# A 75-residue minibinder against an HNH endonuclease

Target, an HNH endonuclease from Enterobacterales: MRDVFRGQSGDNMNLTKRKREALREQFRGRCAFCGSKLPAREWHAEFIGEEYIQGGIAPVCKECRTAKGNASPEAFRALLAEQVERARRHSANFRTAERFGLCRVKAEPVVFWFENCASSPAVSSAPTLITSQNTASAA

Starting binder: DLEEFRDIRRFFIILYIIIKNPNFPINIEIKPENRKLLLRLFYEDFQRYYRRAGSSGEVEEEARMPRRLYRDFMQ

The predicted pose of the binder on its target:
Amino acid sequence: MRDVFRGQSGDNMNLTKRKREALREQFRGRCAFCGSKLPAREWHAEFIGEEYIQGGIAPVCKECRTAKGNASPEAFRALLAEQVERARRHSANFRTAERFGLCRVKAEPVVFWFENCASSPAVSSAPTLITSQNTASAA
Amino acid sequence: DLEEFRDIRRFFIILYIIIKNPNFPINIEIKPENRKLLLRLFYEDFQRYYRRAGSSGEVEEEARMPRRLYRDFMQ
């Protein structure tokens, strides 16, 4: 009964207004995946699994929801990595843009914003949020 | 063909996301001054692959979002 979220199926959760606001605040008002600021109302509370987030629920912006669909976080990471490779393979415009330095393909794996949120959402204020600068490198 | 159309479509959507949020978690870097040009180039690719994918309800439905995103961006 206290674990009602474990019993709910699907990716998109219907939360009370209070629980939606608490979830939003838990993630500093940002999308769990891209880290963009969430609008007041148009975002999704998604169950992504307790192995990723305490409680298993994360806020997801409209764009990330569209790109991710109902994929797991690991499937989404794999999809993002594959999409760049496939676009490069299929598109001469991509390869030309790359040659001219308009874009650069990085070797590093995709890292989601919630994975860089070193402070647990359950802890008061993230250490990286004490200042106006979020220096994720090195720390 | 249909797989290529979907790959280009999805990448176009990702480019749109990168433009809206430079911190978007993807292994491609784009300087701010090049974002508009790249989105236009990839919209041209999307249109090319849309025409090559053939006419079907599926293709037409999947084409709606990239068109809307591009129109909204160019506003």

The binder's first helix lies along target E63 and the stretch from Q83 to F94. The loop that follows runs past target C34 and pairs backbones with R104 and K106, and the second helix meets target S91, N93 and L102. Every structure and binding effect here is computed, and however plausible, none is measured.

Each mutant is made from the working design, the best binder so far, and compared with it. Swaps always name binder residues.

## The first helix and the loop behind it

D7L/D45N replaces two aspartates. Binder D7 forms a salt bridge with target R86 and a hydrogen bond with H90, while D45 hydrogen-bonds to target S91 and N93. Versus the working design, the mutant is predicted to bind far worse. L7 still touches target H90 and N45 touches N93, but those polar bonds are gone. Losing them is the likely cost, though the share of each swap is unknown.

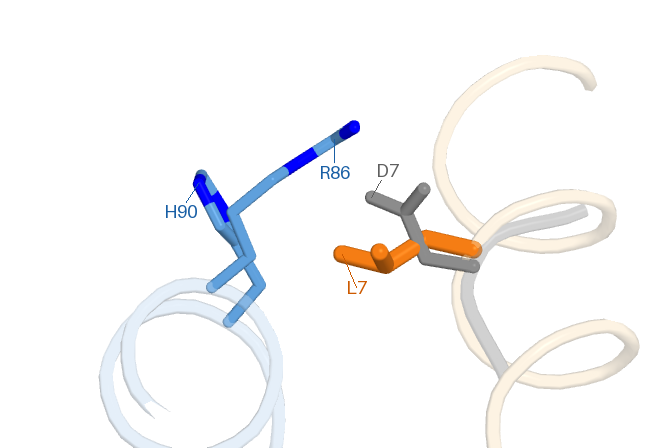
D7L beside target R86 and H90, with the old binder laid onto the new pose, the old side chain gray, the new one orange and target residues blue. Each close-up shows one of several predicted models, with close polar atoms joined by dashes; the description keeps to bonds found in a majority of the models.

R10F/P25T changes an arginine resting on target Q83 and a proline set against target F33, C34 and F112. This binder is a weaker predicted hit. F10 spreads over target A67, L79 and Q83, but T25 finds no lasting partner, and binder F24 and I26 lose hydrophobic contacts. The loosened loop may outweigh whatever the new ring adds.

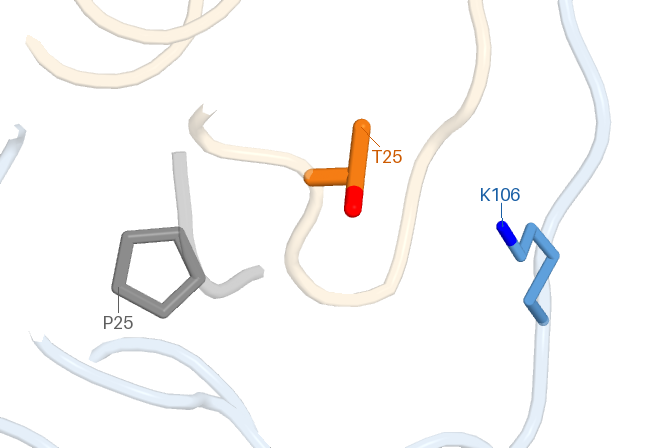
P25T near target K106, with the old binder laid onto the new pose.

N23I alters a loop residue that only grazes target C34. The swap weakens the modelled association. I23 merely brushes target R30, so the added hydrophobic surface finds little to cover. Contacts also rearrange along the first helix, and the cause of the decline is unclear.

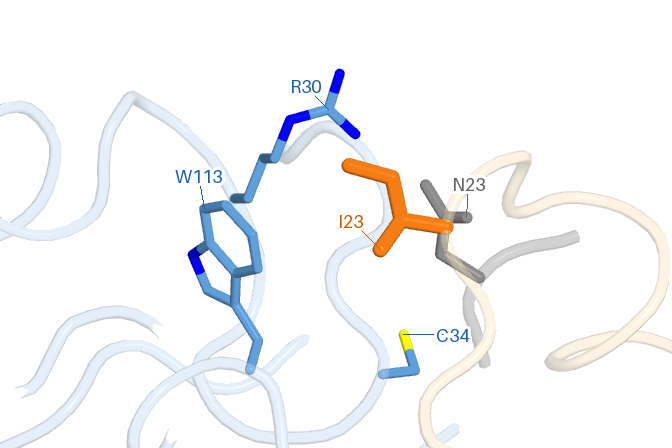
N23I with target R30, C34 and W113.

I17V shortens a side chain lying against target E63. From what the model says, it likely has no real effect on binding. V17 keeps that contact, suggesting that isoleucine's extra carbon contributes little.

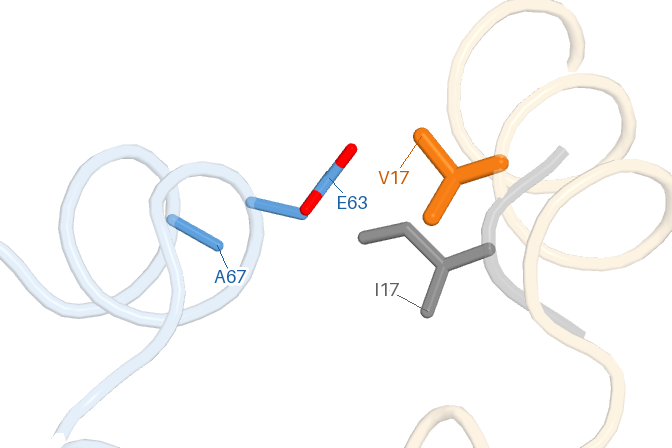
I17V with target E63 and A67.

## The polar patch and the hydrophobic groove

E4K/D45N reverses a charge next to target H90 and removes the charge from the aspartate bonded to target S91 and N93. The pair likely makes a looser binder than the working design. K4 comes away from the target, and N45 keeps its bond to target S91 but lets go of N93. Either loss could matter.

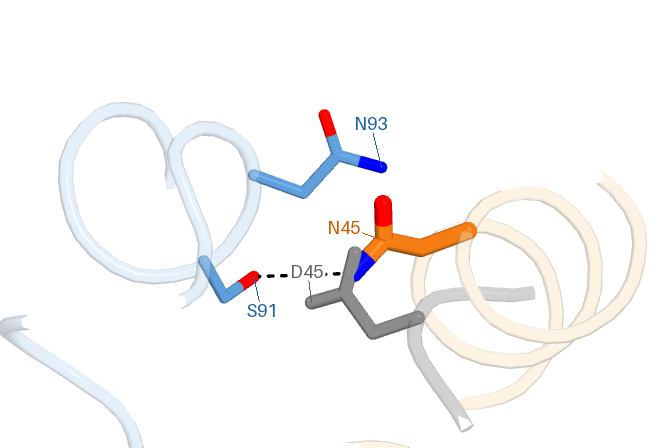
D45N with target S91 and N93.

I26V/L38V trims residues that touch target V84 and L102, respectively. The mutant is expected to bind worse. V38 still reaches target L102, while V26 gives up V84 and makes a backbone hydrogen bond to K106. Binder F24 also leaves target C64 and L80, so thinner hydrophobic packing is a plausible cause.

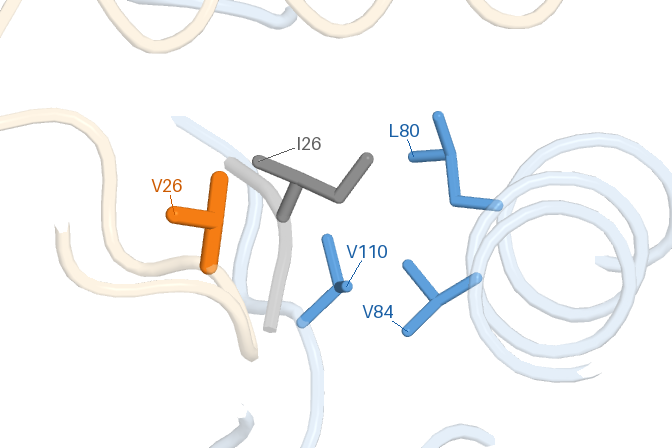
I26V with target L80, V84 and V110.

R10H/I28Q changes the arginine on target Q83 and an isoleucine seated against target F94 and C103. The result is a much weaker hit in the model, and the binder sits differently. H10 hydrogen-bonds to the backbone of target A67, Q28 only skims K106, and binder F11 loses target V84 and F94. A polar amide probably suits this hydrophobic groove poorly, although H10 may contribute.

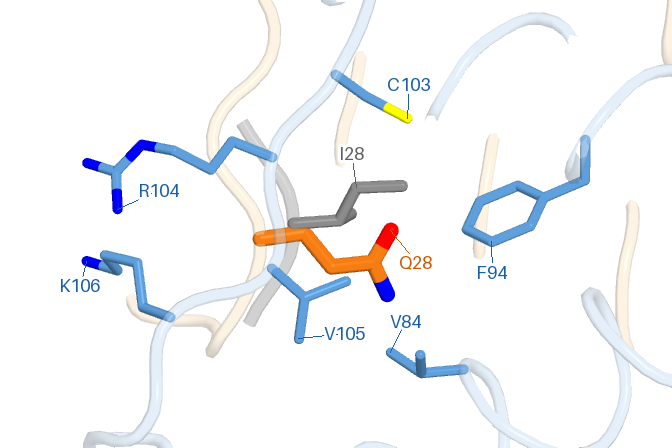
I28Q with target V84, F94 and C103 through K106.

I28M/L38Y changes the same isoleucine along with the leucine on target L102. The pair weakens the predicted association. M28 keeps target F94 and C103 and adds V84, while Y38 leaves L102 for F94 and A97. The contacts give no clear explanation. Methionine's flexibility or tyrosine's bulk could be the cost.

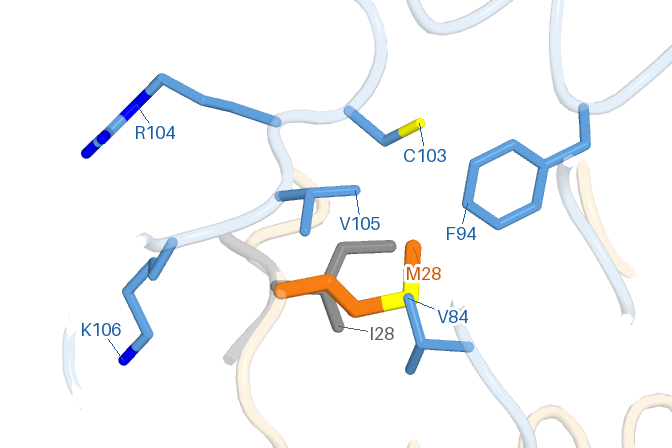
I28M with target V84, F94 and C103 through K106.

D45N alone tests the aspartate bonded to target S91 and N93. According to the model, it likely diminishes binding. N45 is left in only faint contact with both. The two side chains are nearly the same size, so the charged carboxylate, a stronger hydrogen-bond acceptor, appears to be what counts. This swap probably accounts for part of the decline in both earlier mutants that contain it.

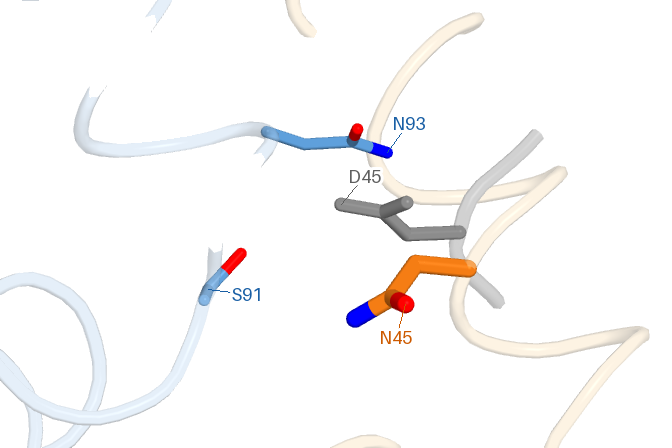
D45N with target S91 and N93.

## The E63 face and the loop near C34

I17L moves the branch point of the side chain lying on target E63. It likely makes a tighter binder, and the mutant becomes the working design. L17 touches target T66 as well as E63, and binder I26 picks up target L80. Leucine branches farther from the backbone than isoleucine or valine and is more comfortable in a helix, and either property could help.

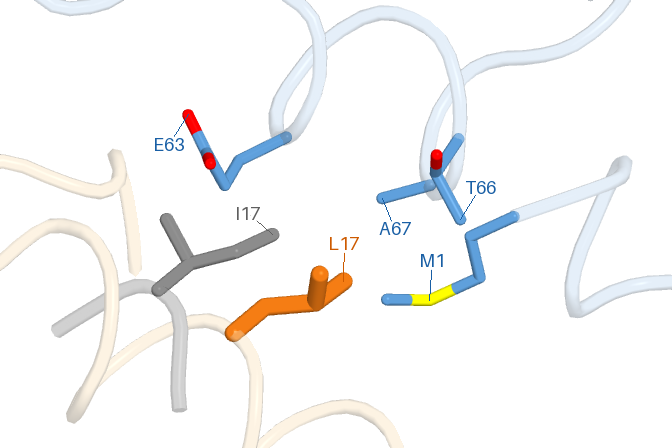
I17L with target M1, E63, T66 and A67.

P25G/K31P removes a proline now nestled against target C34, C64, F76 and F112, and places one where a lysine grazes target L102. Versus the working design, predicted binding is far worse, and the binder settles in a different position. G25 holds no stable contact, P31 remains marginal, and binder D7 loses target H90. Stripping away the proline ring and freeing the backbone may be costly in this combination.

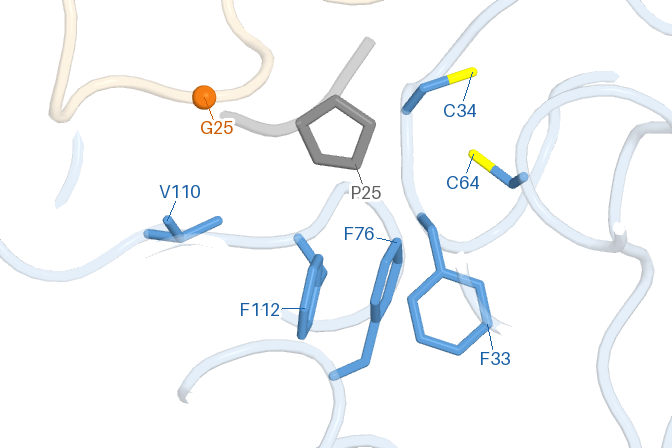
P25G with target F33, C34, C64, F76, V110 and F112.

I18K/P25G pairs the same glycine with a swap at a helix position that has no regular target partner. This binder is a stronger predicted hit and becomes the working design. K18 makes no lasting contact either, but G25 now forms a backbone-to-backbone hydrogen bond with target V111. Binder D7 trades target H90 for hydrogen bonds to Q83. Glycine's freedom may permit this new fit, but its two mutants fare so differently that its value seems to depend on context. Neither swap can take sole credit.

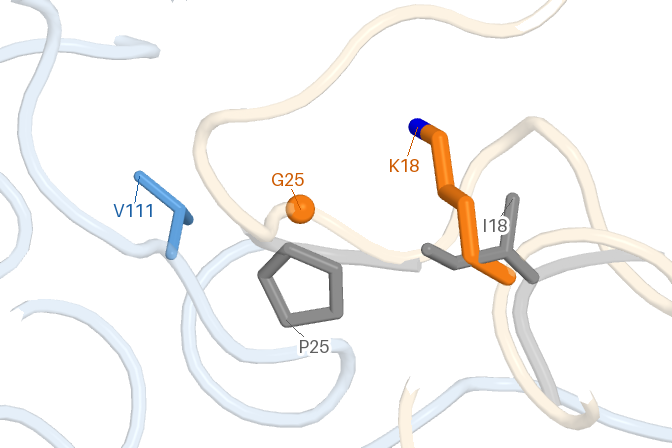
P25G and I18K with target V111, the old binder laid onto the new pose.

## The third helix and the segment around L102

L37M/M65K changes a leucine on target L102 and a third-helix methionine spanning target K62, E63 and T66. Relative to the working design, the modelled association weakens. M37 retains target L102, but K65 only skirts K62 and E63, and binder R10 loses its hydrogen bond to target Q83. A charged tip near target K62 may be unwelcome, though M37 cannot be excluded as a cause.

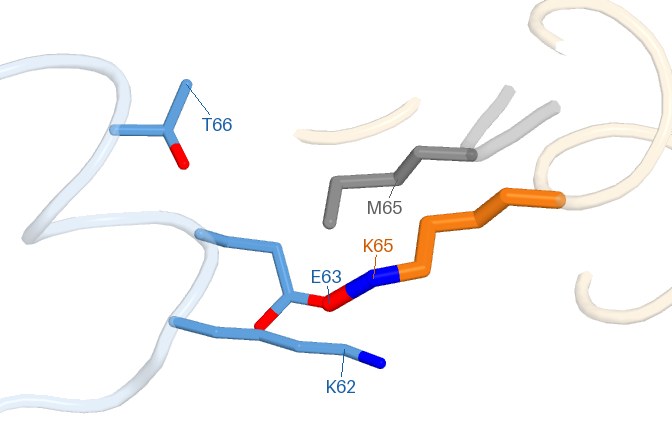
M65K with target K62, E63 and T66.

K31P alone replaces the lysine that grazes target L102. The model suggests essentially no effect on binding, and the swap is not kept. P31 lightly brushes target G101, L102 and C103, while binder L38 loses L102. Proline is tolerated on this background, so it is unlikely to be the whole explanation for P25G/K31P.

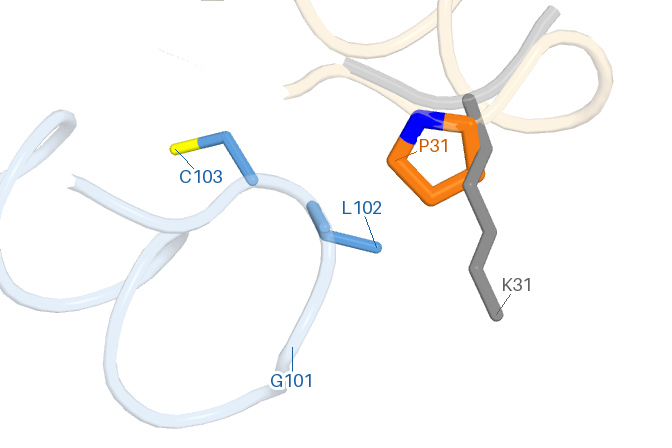
K31P with target G101, L102 and C103.

I28L/L69N changes the isoleucine against target F94 and C103 and a third-helix leucine on target E63. The pair likely makes a tighter binder and is carried forward. L28 adds target V84 to its contacts, N69 stays on E63, and binder R68 gains a salt bridge with target E42. Leucine may fill the groove better, but M28 also reaches V84 in a mutant that ranks lower, so that contact is no guarantee. The gain could equally come from placing a polar residue beside the target's glutamate.

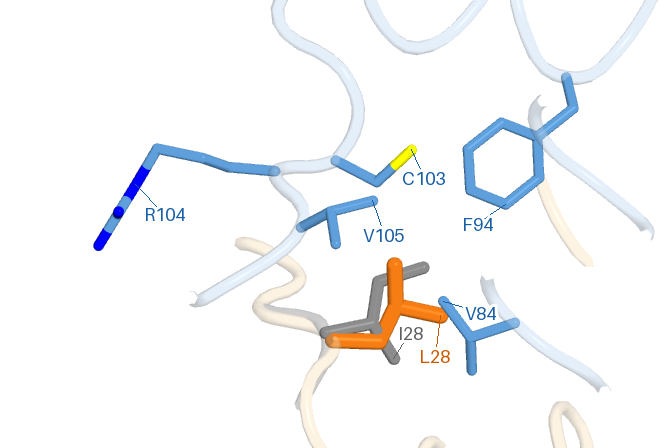
I28L with target V84, F94, C103, R104 and V105.

M65L revisits the methionine across target K62, E63 and T66. The mutant is predicted to bind about as well as the working design, which stays as it is. L65 preserves those contacts. Taken with the lysine mutant, this suggests that the position suits a nonpolar side chain, with or without sulfur.

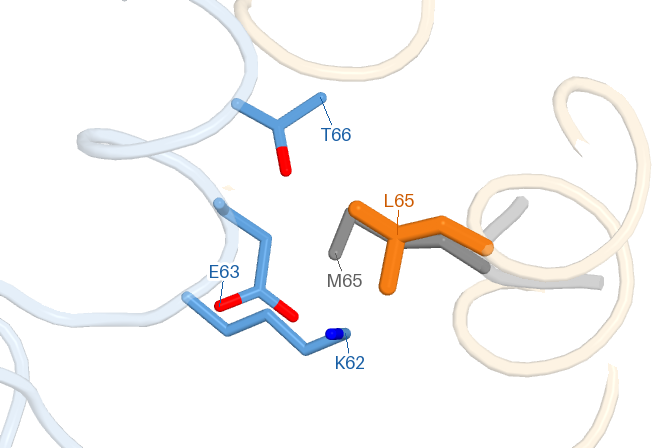
M65L with target K62, E63 and T66.

L28A/N34K shrinks the leucine among target V84, F94 and C103 and lengthens an asparagine on target L102. This binder is a far weaker computed hit. K34 still meets target L102, but A28 abandons the groove and touches only V105. Binder D7 and R10 also lose hydrogen bonds to target Q83. The vacated groove is the likeliest cause, in line with the glutamine mutant, although neither tests position 28 alone.

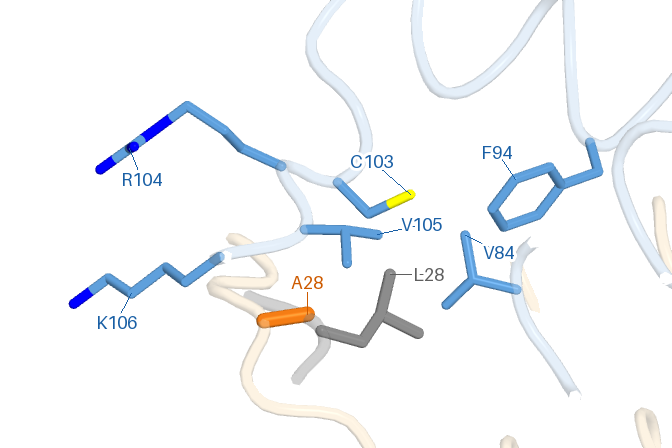
L28A with target V84, F94 and C103 through K106.

K31P returns on the current working design, where the lysine still just reaches target L102. It leaves the predicted association about the same and is not adopted. P31 again skims target G101, L102 and C103, and binder L28 slips off target V84. Position 31 appears peripheral.

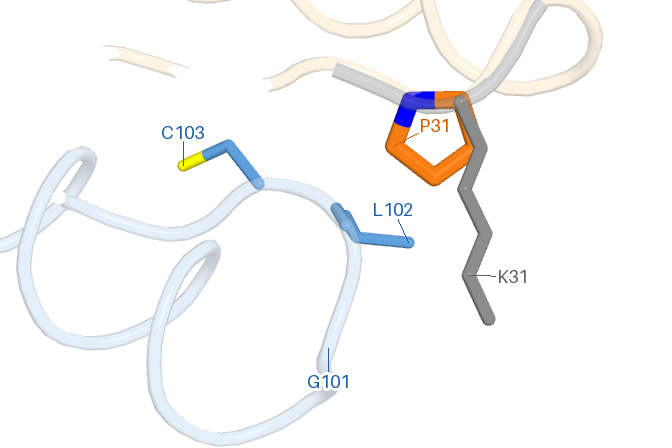
K31P with target G101, L102 and C103.

## The whole interface

The best design carries I17L/I18K/P25G/I28L/L69N. It is predicted to bind far better than the starting binder, and its interface is modelled with confidence.

Final binder: DLEEFRDIRRFFIILYLKIKNPNFGINLEIKPENRKLLLRLFYEDFQRYYRRAGSSGEVEEEARMPRRNYRDFMQ

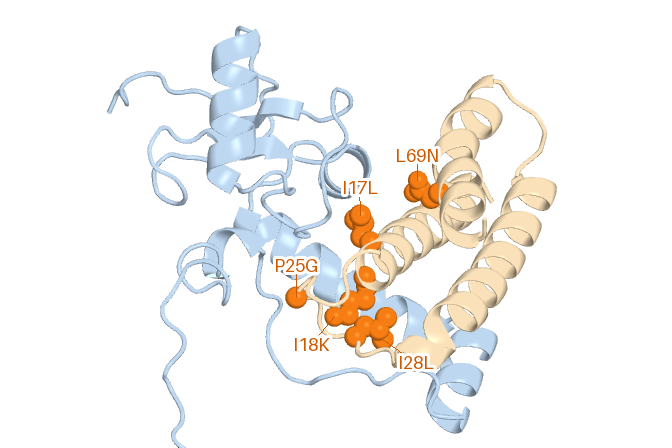
The final complex, with the target pale blue, the binder pale orange and side chains that differ from the start shown as orange spheres.

The predictions favor a hydrophobic center. Binder L28 sits against target V84, F94 and C103, with F11 and F42 also on target F94. Binder I14, F24 and I26 cover target L80, and L37 and L38 cover target L102. Position 28 appears to need a sizeable aliphatic side chain, since mutants with alanine or glutamine there fall sharply.

Around target E63, they favor leucine at binder position 17, which in the final model also touches target C34 and C64. Position 65 takes methionine or leucine. Between the helices, binder G25, N27 and E29 pair backbones with target V111, K106 and R104. G25 is supported only together with K18, and L28 only together with N69.

The polar anchors are best kept: aspartate at binder position 45 for target S91 and N93, aspartate at 7 for target Q83 and R86, and arginine at 10 for target Q83. Only the first is tested in isolation. The predictions argue against D45N and N23I and, less directly, against lysine at 65, trimming I26 and L38 together, or putting anything small or polar in the groove beside target F94.